# Walking an antibody through substitutions against Gll1679

The target is the bacterial protein Gll1679.

Target sequence: MSSFVLDCSIAICWCIEDEATPQTDALLERLRDEGAIVPPLWYFELGNVLLQAERRGRLNAAQVSARLGLIAELPISSDEGRAARALHETLLLARGEKLTLYDAAYLELAMRRALPIATKDSALRAAALRVGVDVLPP

Starting antibody, heavy chain (HC) and light chain (LC), each numbered sequentially from its first residue: VH: EVKLVESGGGLVKPGGSLKLSCAASGFTISNAVMSWVRQTADKRLEWVASIGRNGSTSYSGSVKGRFTISRDIARNILYLQMSSLRSEDTAMYYCAREGSDFVWFGYWGQGTLVTVSA VL: DVVVTQTPLSLPVSLGDQASISCRSSQSLFESRLNNNLEWYLQKPGQSPKLLIYKVSNRASGVPDRFSGSGSGTDFTLKISRVEAEDLGVYYCFQEYDGTLTFGGGTKLEIK

Structure prediction before any mutation:
């Protein structure tokens, strides 16, 4: 079903027009065709980014609602990882790669599913390369 | 090319008023979050006020109730109306525009000096 | 209110040295790594401030890779692996928390 792990940093480019690039547009088309998988925290991260965009005055409340509606129609699935193993492995990865636990959750998912990770976050991109996870856009 | 040019600074007595302008070019001012940031003589930087793309405004506690940020979209100018000025408002006032990736101050003007002195 | 404490206030270095600047916030930037509004600015003599680092660790366009940012929670660090003459000036960390925008007090990087 899913062809990559989707970091919220990429999805933001779909929600906020002036953040979009040809590379992130191509990932949206790949998402539509092949689907993506996210850790459960992804939904709260996206909601928080949109809320902050509203508070900063980049979007109004109606625009936030519209973006949430668009995201809800995309073929994004949530990971149902095993609680004990996912937490333990995620913590070890965060320590070893000097990531936040939240970044490590994305990387752990990518490693466990043997999928590339789509992210703009430079720390996460660097960690992915060190552990042999392909990064999108390349 | 994004360019920001501040003007309107000068010498003013305590309790006085002054209106700063920032002429913007290379973008439409209503398409960006705009801010005023000031720098005191000891080189400290202080955020003063911001205006969102939708026109919502926010102020630091030190200026709230005394300063008003506004813009003229047709002329592409950002303003800072300052009133009840105090000596601690003496600073170089910078106009700033947001950058990509939620950067607060991606572009800065050269500043305009405000001196509040008896 | 949020207090952002930057140390040291002055950092004398020799060219080629590593430099490290600390930024500590009285309020944690806990919650969203994508809205972690910790930025670093450099003001060279006679110039306006310019962005170096955003979202803790991301270099702005044109910023050399000898600059790196790190940290989480309340403690953040800017490192310069090999100081060059063009790196001299005053460095500021900047934080947004709950609508409040706060700069650190600045760190002057200067030649010994």
């Amino acid at each position: 079903m899913s062809s990559f792990v989707l970091d919220c940093s990429i999805a933001i480019c779909w929600c906020i027009e002036d953040e979009a690039t040809p590379q992130t547009d191509a990932l949206l088309e790949r998402l539509r065709d092949e689907g993506a998988i996210v850790p459960p925290l992804w939904y709260f991260e996206l909601g928080n980014v949109l809320l902050q965009a509203e508070r900063r005055g980049r979007l109004n409340a109606a625009q936030v609602s519209a973006r949430l509606g668009l995201i809800a129609e995309l073929p994004i699935s949530s990971d149902e990882g095993r609680a004990a193993r996912a937490l333990h492995e995620t913590l070890l990865l965060a320590r070893g790669e000097k990531l936040t636990l939240y970044d490590a959750a994305y990387l752990e998912l990518a490693m466990r599913r043997a999928l590339p990770i789509a992210t703009k976050d430079s720390a996460l991109r660097a960690a992915a390369l060190r552990v042999g996870v392909d990064v999108l856009p390349p | 090319e994004v360019k920001l040019v501040e003007s309107g600074g000068g010498l003013v007595k305590p309790g006085g008023s002054l209106k700063l302008s920032c002429a913007a070019s290379g973008f439409t001012i209503s398409n960006a979050v705009m801010s005023w940031v000031r720098q005191t003589a000891d080189k400290r930087l202080e955020w003063v006020a911001s205006i969102g793309r939708n026109g919502s405004t926010s102020y630091s506690g030190s200026v709230k109730g005394r300063f008003t940020i506004s813009r003229d979209i047709a002329r592409n100018i950002l303003y800072l109306q300052m009133s009840s000025l105090r000596s601690e408002d003496t600073a170089m006032y910078y106009c700033a525009r947001e950058g990509s990736d939620f950067v607060w101050f991606g572009y800065w003007g050269q500043g305009t000096l405000v001196t509040v002195s008896a | 209110d949020v207090v952002v404490t930057q140390t040291p206030l002055s950092l004398p270095v020799s060219l080629g040295d590593q430099a490290s600047i600390s930024c500590r916030s009285s309020q944690s930037l806990f919650e969203s790594r994508l809205n972690n509004n910790l930025e670093w600015y450099l003001q060279k003599p006679g110039q306006s401030p310019k962005l170096l680092i955003y979202k803790v660790s991301n270099r702005a366009s044109g910023v050399p890779d000898r600059f790196s940012g790190s940290g989480s929670g309340t403690d953040f660090t800017l490192k310069i692996s090999r100081v060059e003459a063009e790196d001299l000036g005053v460095y500021y960390c900047f934080q947004e928390y709950d609508g409040t925008l706060t700069f650190g007090g600045g760190t002057k990087l200067e030649i010994k």

Every structure and every outcome described here is a computed prediction; none of it has been measured in a laboratory.

1. The first candidate changes three neighbors in the third HC loop: valine in place of Asp101, glutamine in place of Phe102 and serine in place of Val103. It shows a predicted loss, so the starting antibody remains the current lead. In that lead, HC Phe102 packs against the target's Ile16, Val49, Ala53, Arg56 and Arg58, and its backbone hydrogen-bonds to Arg56. HC Asp101 forms a salt bridge with target Lys120, while HC Val103 makes little contact. The candidate's own pose is too uncertain to read. Polar glutamine probably suits this largely nonpolar patch less well than phenylalanine, but the three substitutions cannot be separated.

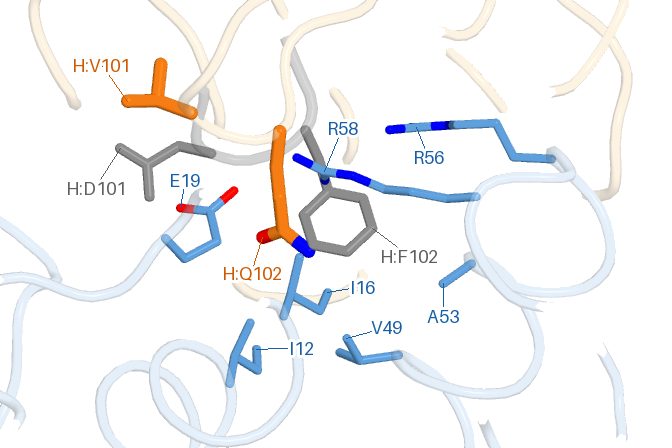
Glutamine in place of HC Phe102 and valine in place of HC Asp101, near target Ile16, Val49, Ala53 and Arg56; the old side chains are gray, the new ones orange and the target's residues blue. Here and below, any dashes link polar atoms that lie close in one sampled model; the text counts only contacts that most of the models share.

2. The next candidate puts arginine in place of HC Ser100, in the third loop, and tryptophan in place of LC Asn35, in the first. It is predicted to bind more tightly and becomes the current lead. HC Ser100 has only marginal contact with target Glu19; the arginine side chain hydrogen-bonds to the backbone of target Asp18 and Glu19 and packs on Glu19. LC Asn35 gives up a hydrogen bond to the backbone of target Asn48, but tryptophan keeps the packing on Val49 and Gln52 and adds Arg56. The larger side chains plausibly help by covering more of the target.

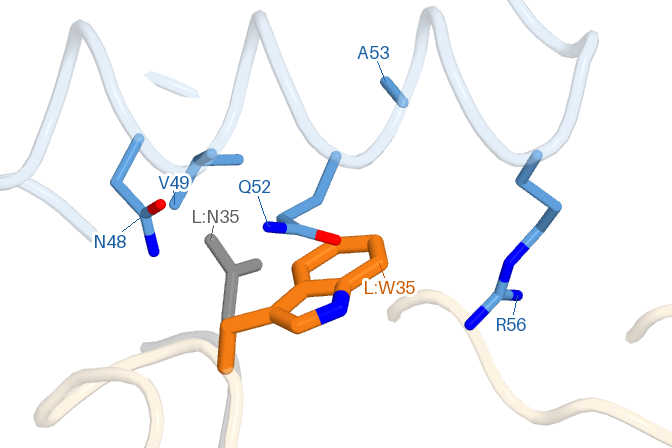
Tryptophan in place of LC Asn35, near target Asn48, Val49, Gln52 and Arg56.

3. Here alanine takes the place of HC Val33, in the first loop, and glycine the place of LC Ser32. The predicted binding is essentially unchanged, and the lead stays. Valine's packing on target Arg56 disappears, as does serine's hydrogen bond to target Asn48. Elsewhere, a salt bridge to Arg56 passes from LC Glu96 to HC Glu98, HC Arg53 loses a backbone hydrogen bond with Gly57, and HC Phe102 loses its packing on Ile12. The new salt bridge may offset some of these losses.

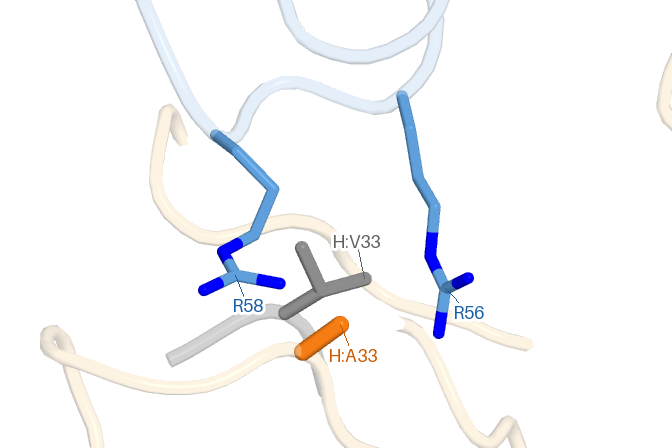
Alanine in place of HC Val33, near target Arg56 and Arg58.

4. This candidate carries aspartate in place of HC Glu98, in the third loop, and arginine in place of LC Ser32. The modelled interaction gets weaker, and the lead is kept. HC Glu98 packs on target Arg58 and forms a salt bridge with it, despite lying close to the like-charged Asp18. LC Ser32 hydrogen-bonds to target Asn48. No trustworthy pose shows what replaces these contacts. Aspartate keeps the negative charge but is shorter, so it may reach Arg58 less well; the arginine could equally be at fault.

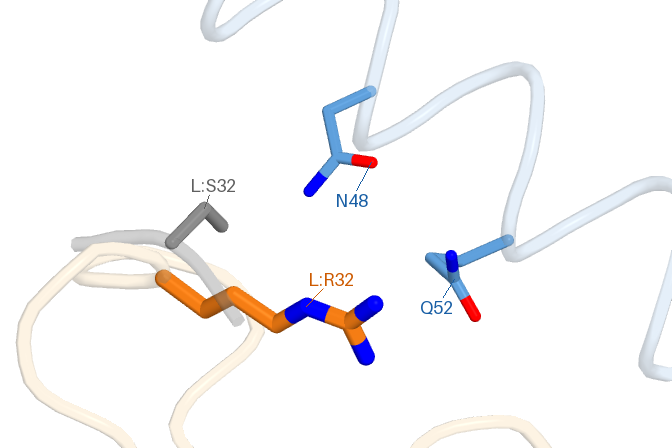
Arginine in place of LC Ser32, near target Asn48 and Gln52.

5. Lysine now stands in place of HC Arg53, in the second loop, and serine in place of HC Arg100. The result is a predicted loss, and the lead does not change. HC Arg53 forms a salt bridge with target Asp18, shares a backbone hydrogen bond with Gly57 and packs on Arg58, although that last neighbor carries the same charge. HC Arg100 holds the backbone of Asp18 and Glu19. The new pose is unclear, but serine is probably too short to replace arginine's contacts. What lysine contributes cannot be told apart.

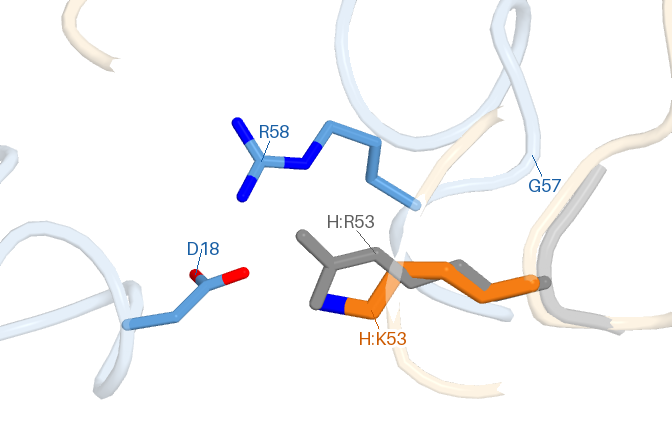
Lysine in place of HC Arg53, near target Asp18, Gly57 and Arg58.

6. Two substitutions come next: phenylalanine in place of HC Trp104, in the third loop, and aspartate in place of LC Ser32. Predicted binding stays about level, so the lead stands. Phenylalanine still packs on target Arg56, as tryptophan does, and aspartate still hydrogen-bonds to target Asn48, as serine does. The one recorded loss is the salt bridge between LC Glu96 and Arg56. The likely reason for so little change is that phenylalanine is also a large aromatic side chain.

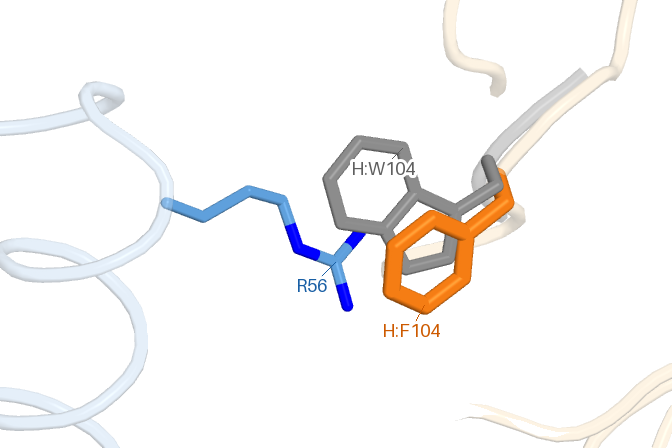
Phenylalanine in place of HC Trp104, near target Arg56.

7. Lysine in place of HC Arg53 returns, this time with tyrosine in place of HC Phe102. The candidate suffers a large predicted loss and is set aside. In the lead, HC Phe102 packs on target Ile12, Ile16, Val49, Ala53, Arg56 and Arg58. Tyrosine differs only by a hydroxyl group, and that added polarity may be unwelcome beside so many nonpolar side chains. The model does not settle on a pose that could confirm this, and the lysine may share the blame.

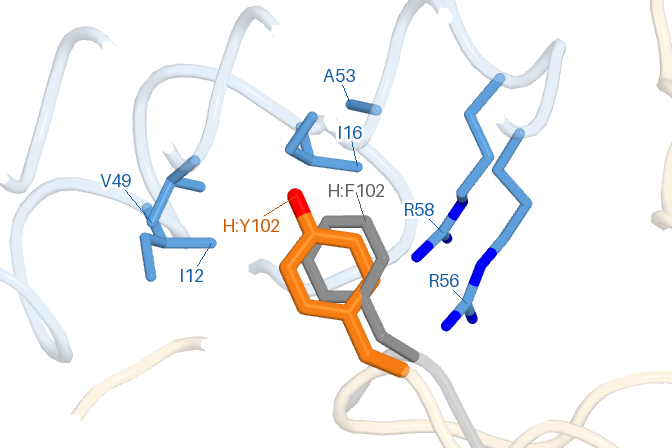
Tyrosine in place of HC Phe102, near target Ile12, Ile16, Val49 and Ala53.

8. Three positions change together: tyrosine in place of HC Arg100, aspartate in place of HC Trp104 and tryptophan in place of LC Leu34. The candidate is predicted to bind far more weakly, and the lead holds. It puts at risk HC Arg100's hydrogen bonds to the backbone of target Asp18 and Glu19, HC Trp104's packing on Arg56, and LC Leu34's packing on Cys8 and Ser9. The new contacts cannot be modelled with confidence. Tryptophan is much bulkier than leucine and may not fit there, though any of the three could be responsible.

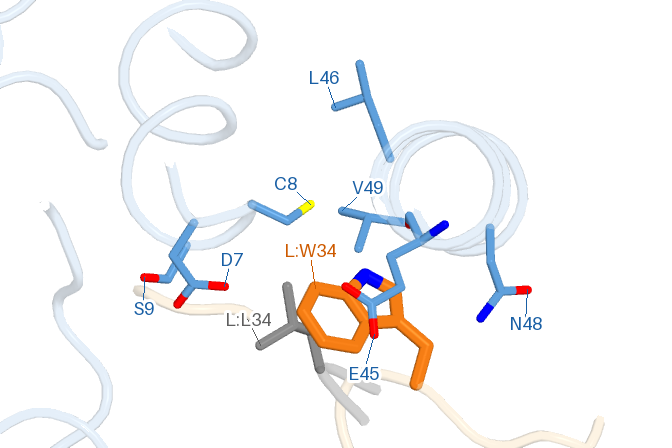
Tryptophan in place of LC Leu34, near target Cys8, Ser9, Glu45 and Val49.

9. In the third HC loop, alanine takes the place of Gly99 and leucine the place of Arg100. There is a predicted loss, and the lead remains. Leucine still packs on target Glu19, but the hydrogen bonds to the backbone of Asp18 and Glu19 are gone, as expected of a side chain that cannot form them. HC Gly99 has only slight contact with Glu19 and Arg58, and alanine has none that lasts. LC Leu34 gains packing on target Glu45, without rescuing the candidate.

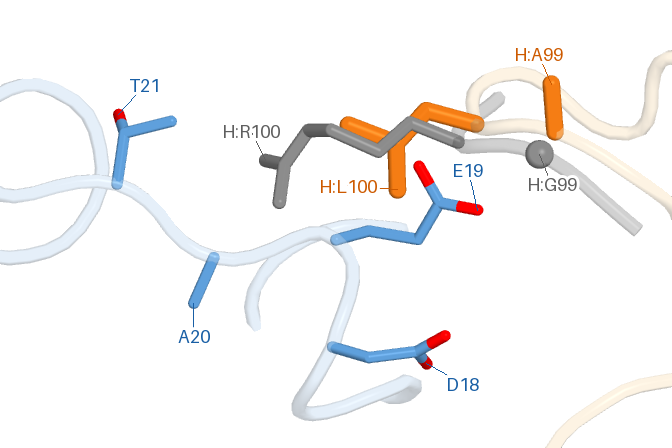
Leucine in place of HC Arg100 and alanine in place of HC Gly99, near target Asp18 and Glu19.

10. Three HC substitutions arrive together: phenylalanine in place of Ala32, in the first loop, with tyrosine in place of Gly52 and glycine in place of Arg53, both in the second. The modelled interaction gets stronger, and this candidate becomes the current lead. Phenylalanine packs on target Asp18 and Arg58, and tyrosine on Arg56, where the old residues do little. Glycine forfeits Arg53's salt bridge with Asp18 but shares a backbone hydrogen bond with Arg56. Elsewhere, HC Glu98 gains a salt bridge with Arg56 and HC Arg100 one with Glu19, while LC Leu34 and LC Trp35 each lose some packing. The added aromatic surface probably outweighs what Arg53 supplied.

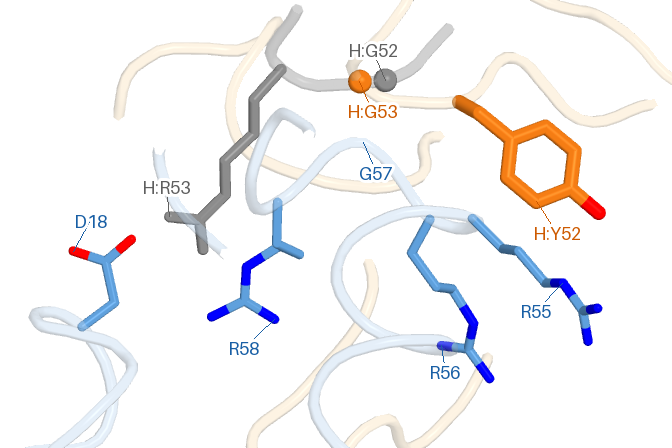
Glycine in place of HC Arg53 and tyrosine in place of HC Gly52, near target Asp18, Arg56, Gly57 and Arg58.

11. Asparagine goes in place of HC Ile29, in the first loop, and glutamine in place of LC Asp98, in the third. A large predicted gain follows, and the candidate is carried forward as the lead. Isoleucine has no steady contact with the target, whereas asparagine hydrogen-bonds to Asp18, which a polar side chain can do and isoleucine's cannot. HC Asn31 also gains packing on target Arg58. Neither residue at LC position 98 keeps a lasting contact, so its share is unknown, and the contacts seem too few to explain so large a gain.

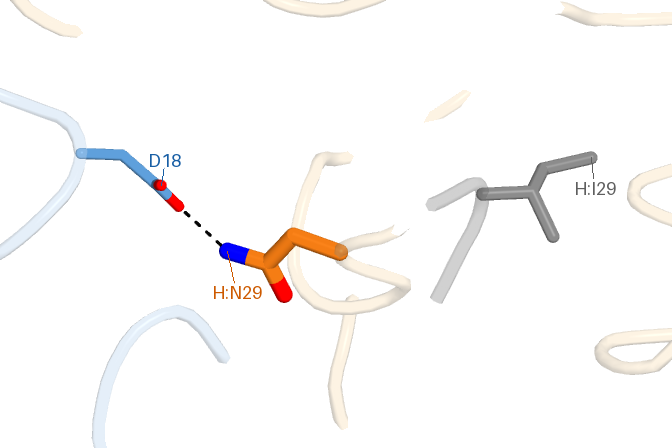
Asparagine in place of HC Ile29, near target Asp18, with the old binder laid onto the new pose.

12. Leucine in place of HC Asn29, aspartate in place of HC Gly53 and aspartate in place of LC Arg33 make up the next candidate. It is predicted to bind far more weakly, leaving the lead in place. LC Arg33 forms salt bridges with target Asp7, Glu45 and Asp103, hydrogen-bonds to Tyr106 and packs on Tyr102. An aspartate among those acids would probably repel them. The leucine also cannot make HC Asn29's side-chain hydrogen bond to Asp18. With no dependable pose, the three effects stay entangled.

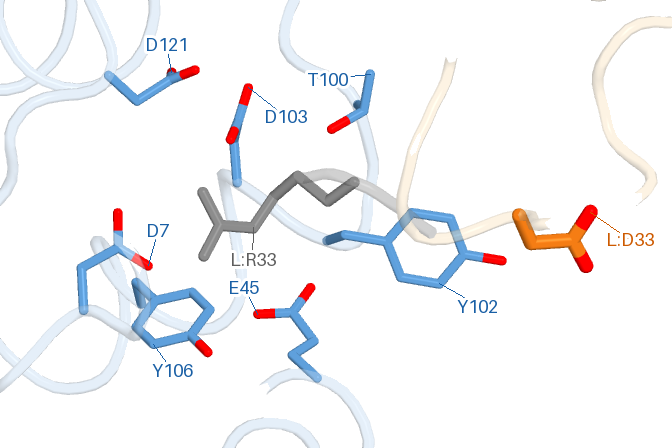
Aspartate in place of LC Arg33, near target Asp7, Glu45, Asp103 and Tyr106, with the variant laid onto the earlier design's pose.

13. Now aspartate replaces HC Phe32 and leucine replaces LC Arg33. The candidate shows a predicted loss, and the lead survives. Leucine packs only on target Tyr102; being uncharged, it cannot restore arginine's salt bridges, which likely accounts for part of the loss. HC Asp32 trades phenylalanine's packing on Asp18 and Arg58 for a position close to the like-charged Asp18. LC Leu34 also loses its packing on Cys8 and Ser9.

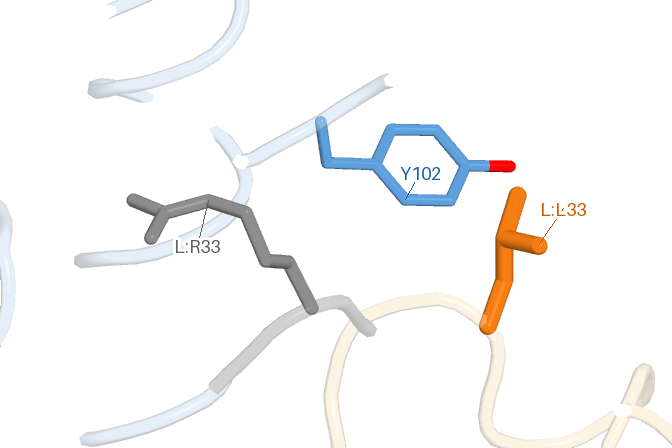
Leucine in place of LC Arg33, near target Tyr102, with the old binder laid onto the new pose.

14. The last candidate has glutamine in place of HC Gly99 and histidine in place of HC Asp101. It takes a large predicted loss, and the lead is unchanged. Histidine keeps the backbone hydrogen bond to target Glu19 and adds one from its side chain, but the salt bridge between Asp101 and target Lys120 is lost, a likely cost of giving up the negative charge. Glutamine finds no steady contact, and HC Asn29 loses its hydrogen bond to Asp18. The contacts do not show which substitution matters more.

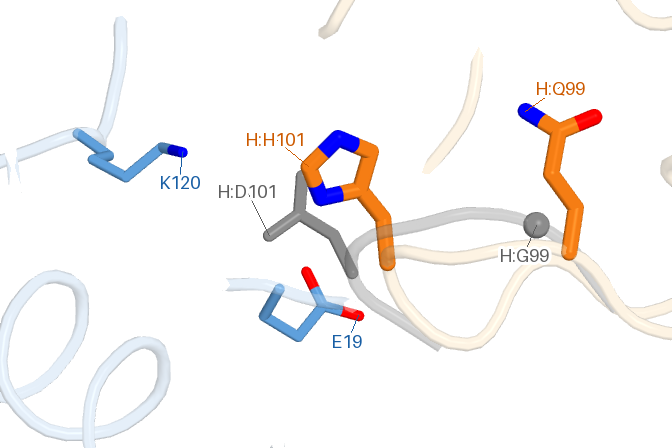
Histidine in place of HC Asp101 and glutamine in place of HC Gly99, near target Glu19 and Lys120.

The best design overall is the candidate from trial 11, with a large predicted gain over the starting antibody: VH: EVKLVESGGGLVKPGGSLKLSCAASGFTNSNFVMSWVRQTADKRLEWVASIYGNGSTSYSGSVKGRFTISRDIARNILYLQMSSLRSEDTAMYYCAREGRDFVWFGYWGQGTLVTVSA VL: DVVVTQTPLSLPVSLGDQASISCRSSQSLFESRLWNNLEWYLQKPGQSPKLLIYKVSNRASGVPDRFSGSGSGTDFTLKISRVEAEDLGVYYCFQEYQGTLTFGGGTKLEIK

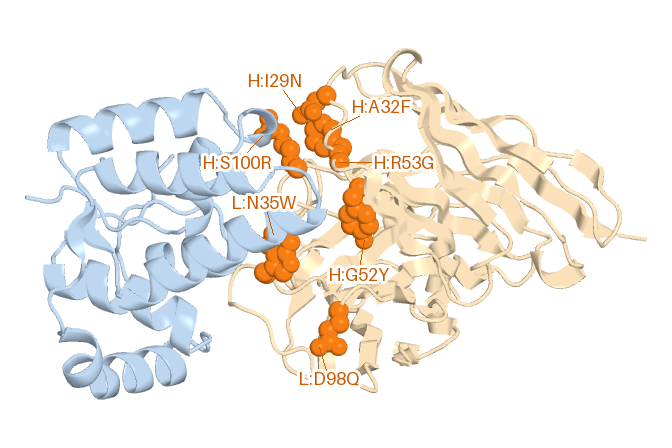
The whole final complex, with the target pale blue, the binder pale orange and the side chains that differ from the start shown as orange spheres.

What does this target want from a binder? No substitution was tried alone, so these lessons are what the predictions favor, not proven rules.

At the center, they favor phenylalanine at HC 102, against target Ile16, Ala53 and the arginines; both polar replacements, glutamine and tyrosine, appear only in losing candidates. Around target Arg56 and Arg58, they favor aromatic residues at HC 32 and HC 52 and glutamate at HC 98. HC 104 seems to accept either tryptophan or phenylalanine.

Target Asp18 and Glu19 call for side chains that can hydrogen-bond: asparagine at HC 29 and arginine at HC 100, where serine, tyrosine and leucine all accompany losses. Aspartate at HC 101 suits target Lys120. On the light chain, arginine at 33 answers the acidic group of Asp7, Glu45 and Asp103, while leucine at 34 and tryptophan at 35 supply packing.

The predictions advise against placing negative charge at LC 33 or HC 32, next to the target's acids, and against enlarging HC Gly99. HC Val33 and LC Ser32 look more forgiving, though arginine at LC 32 appears in a losing candidate.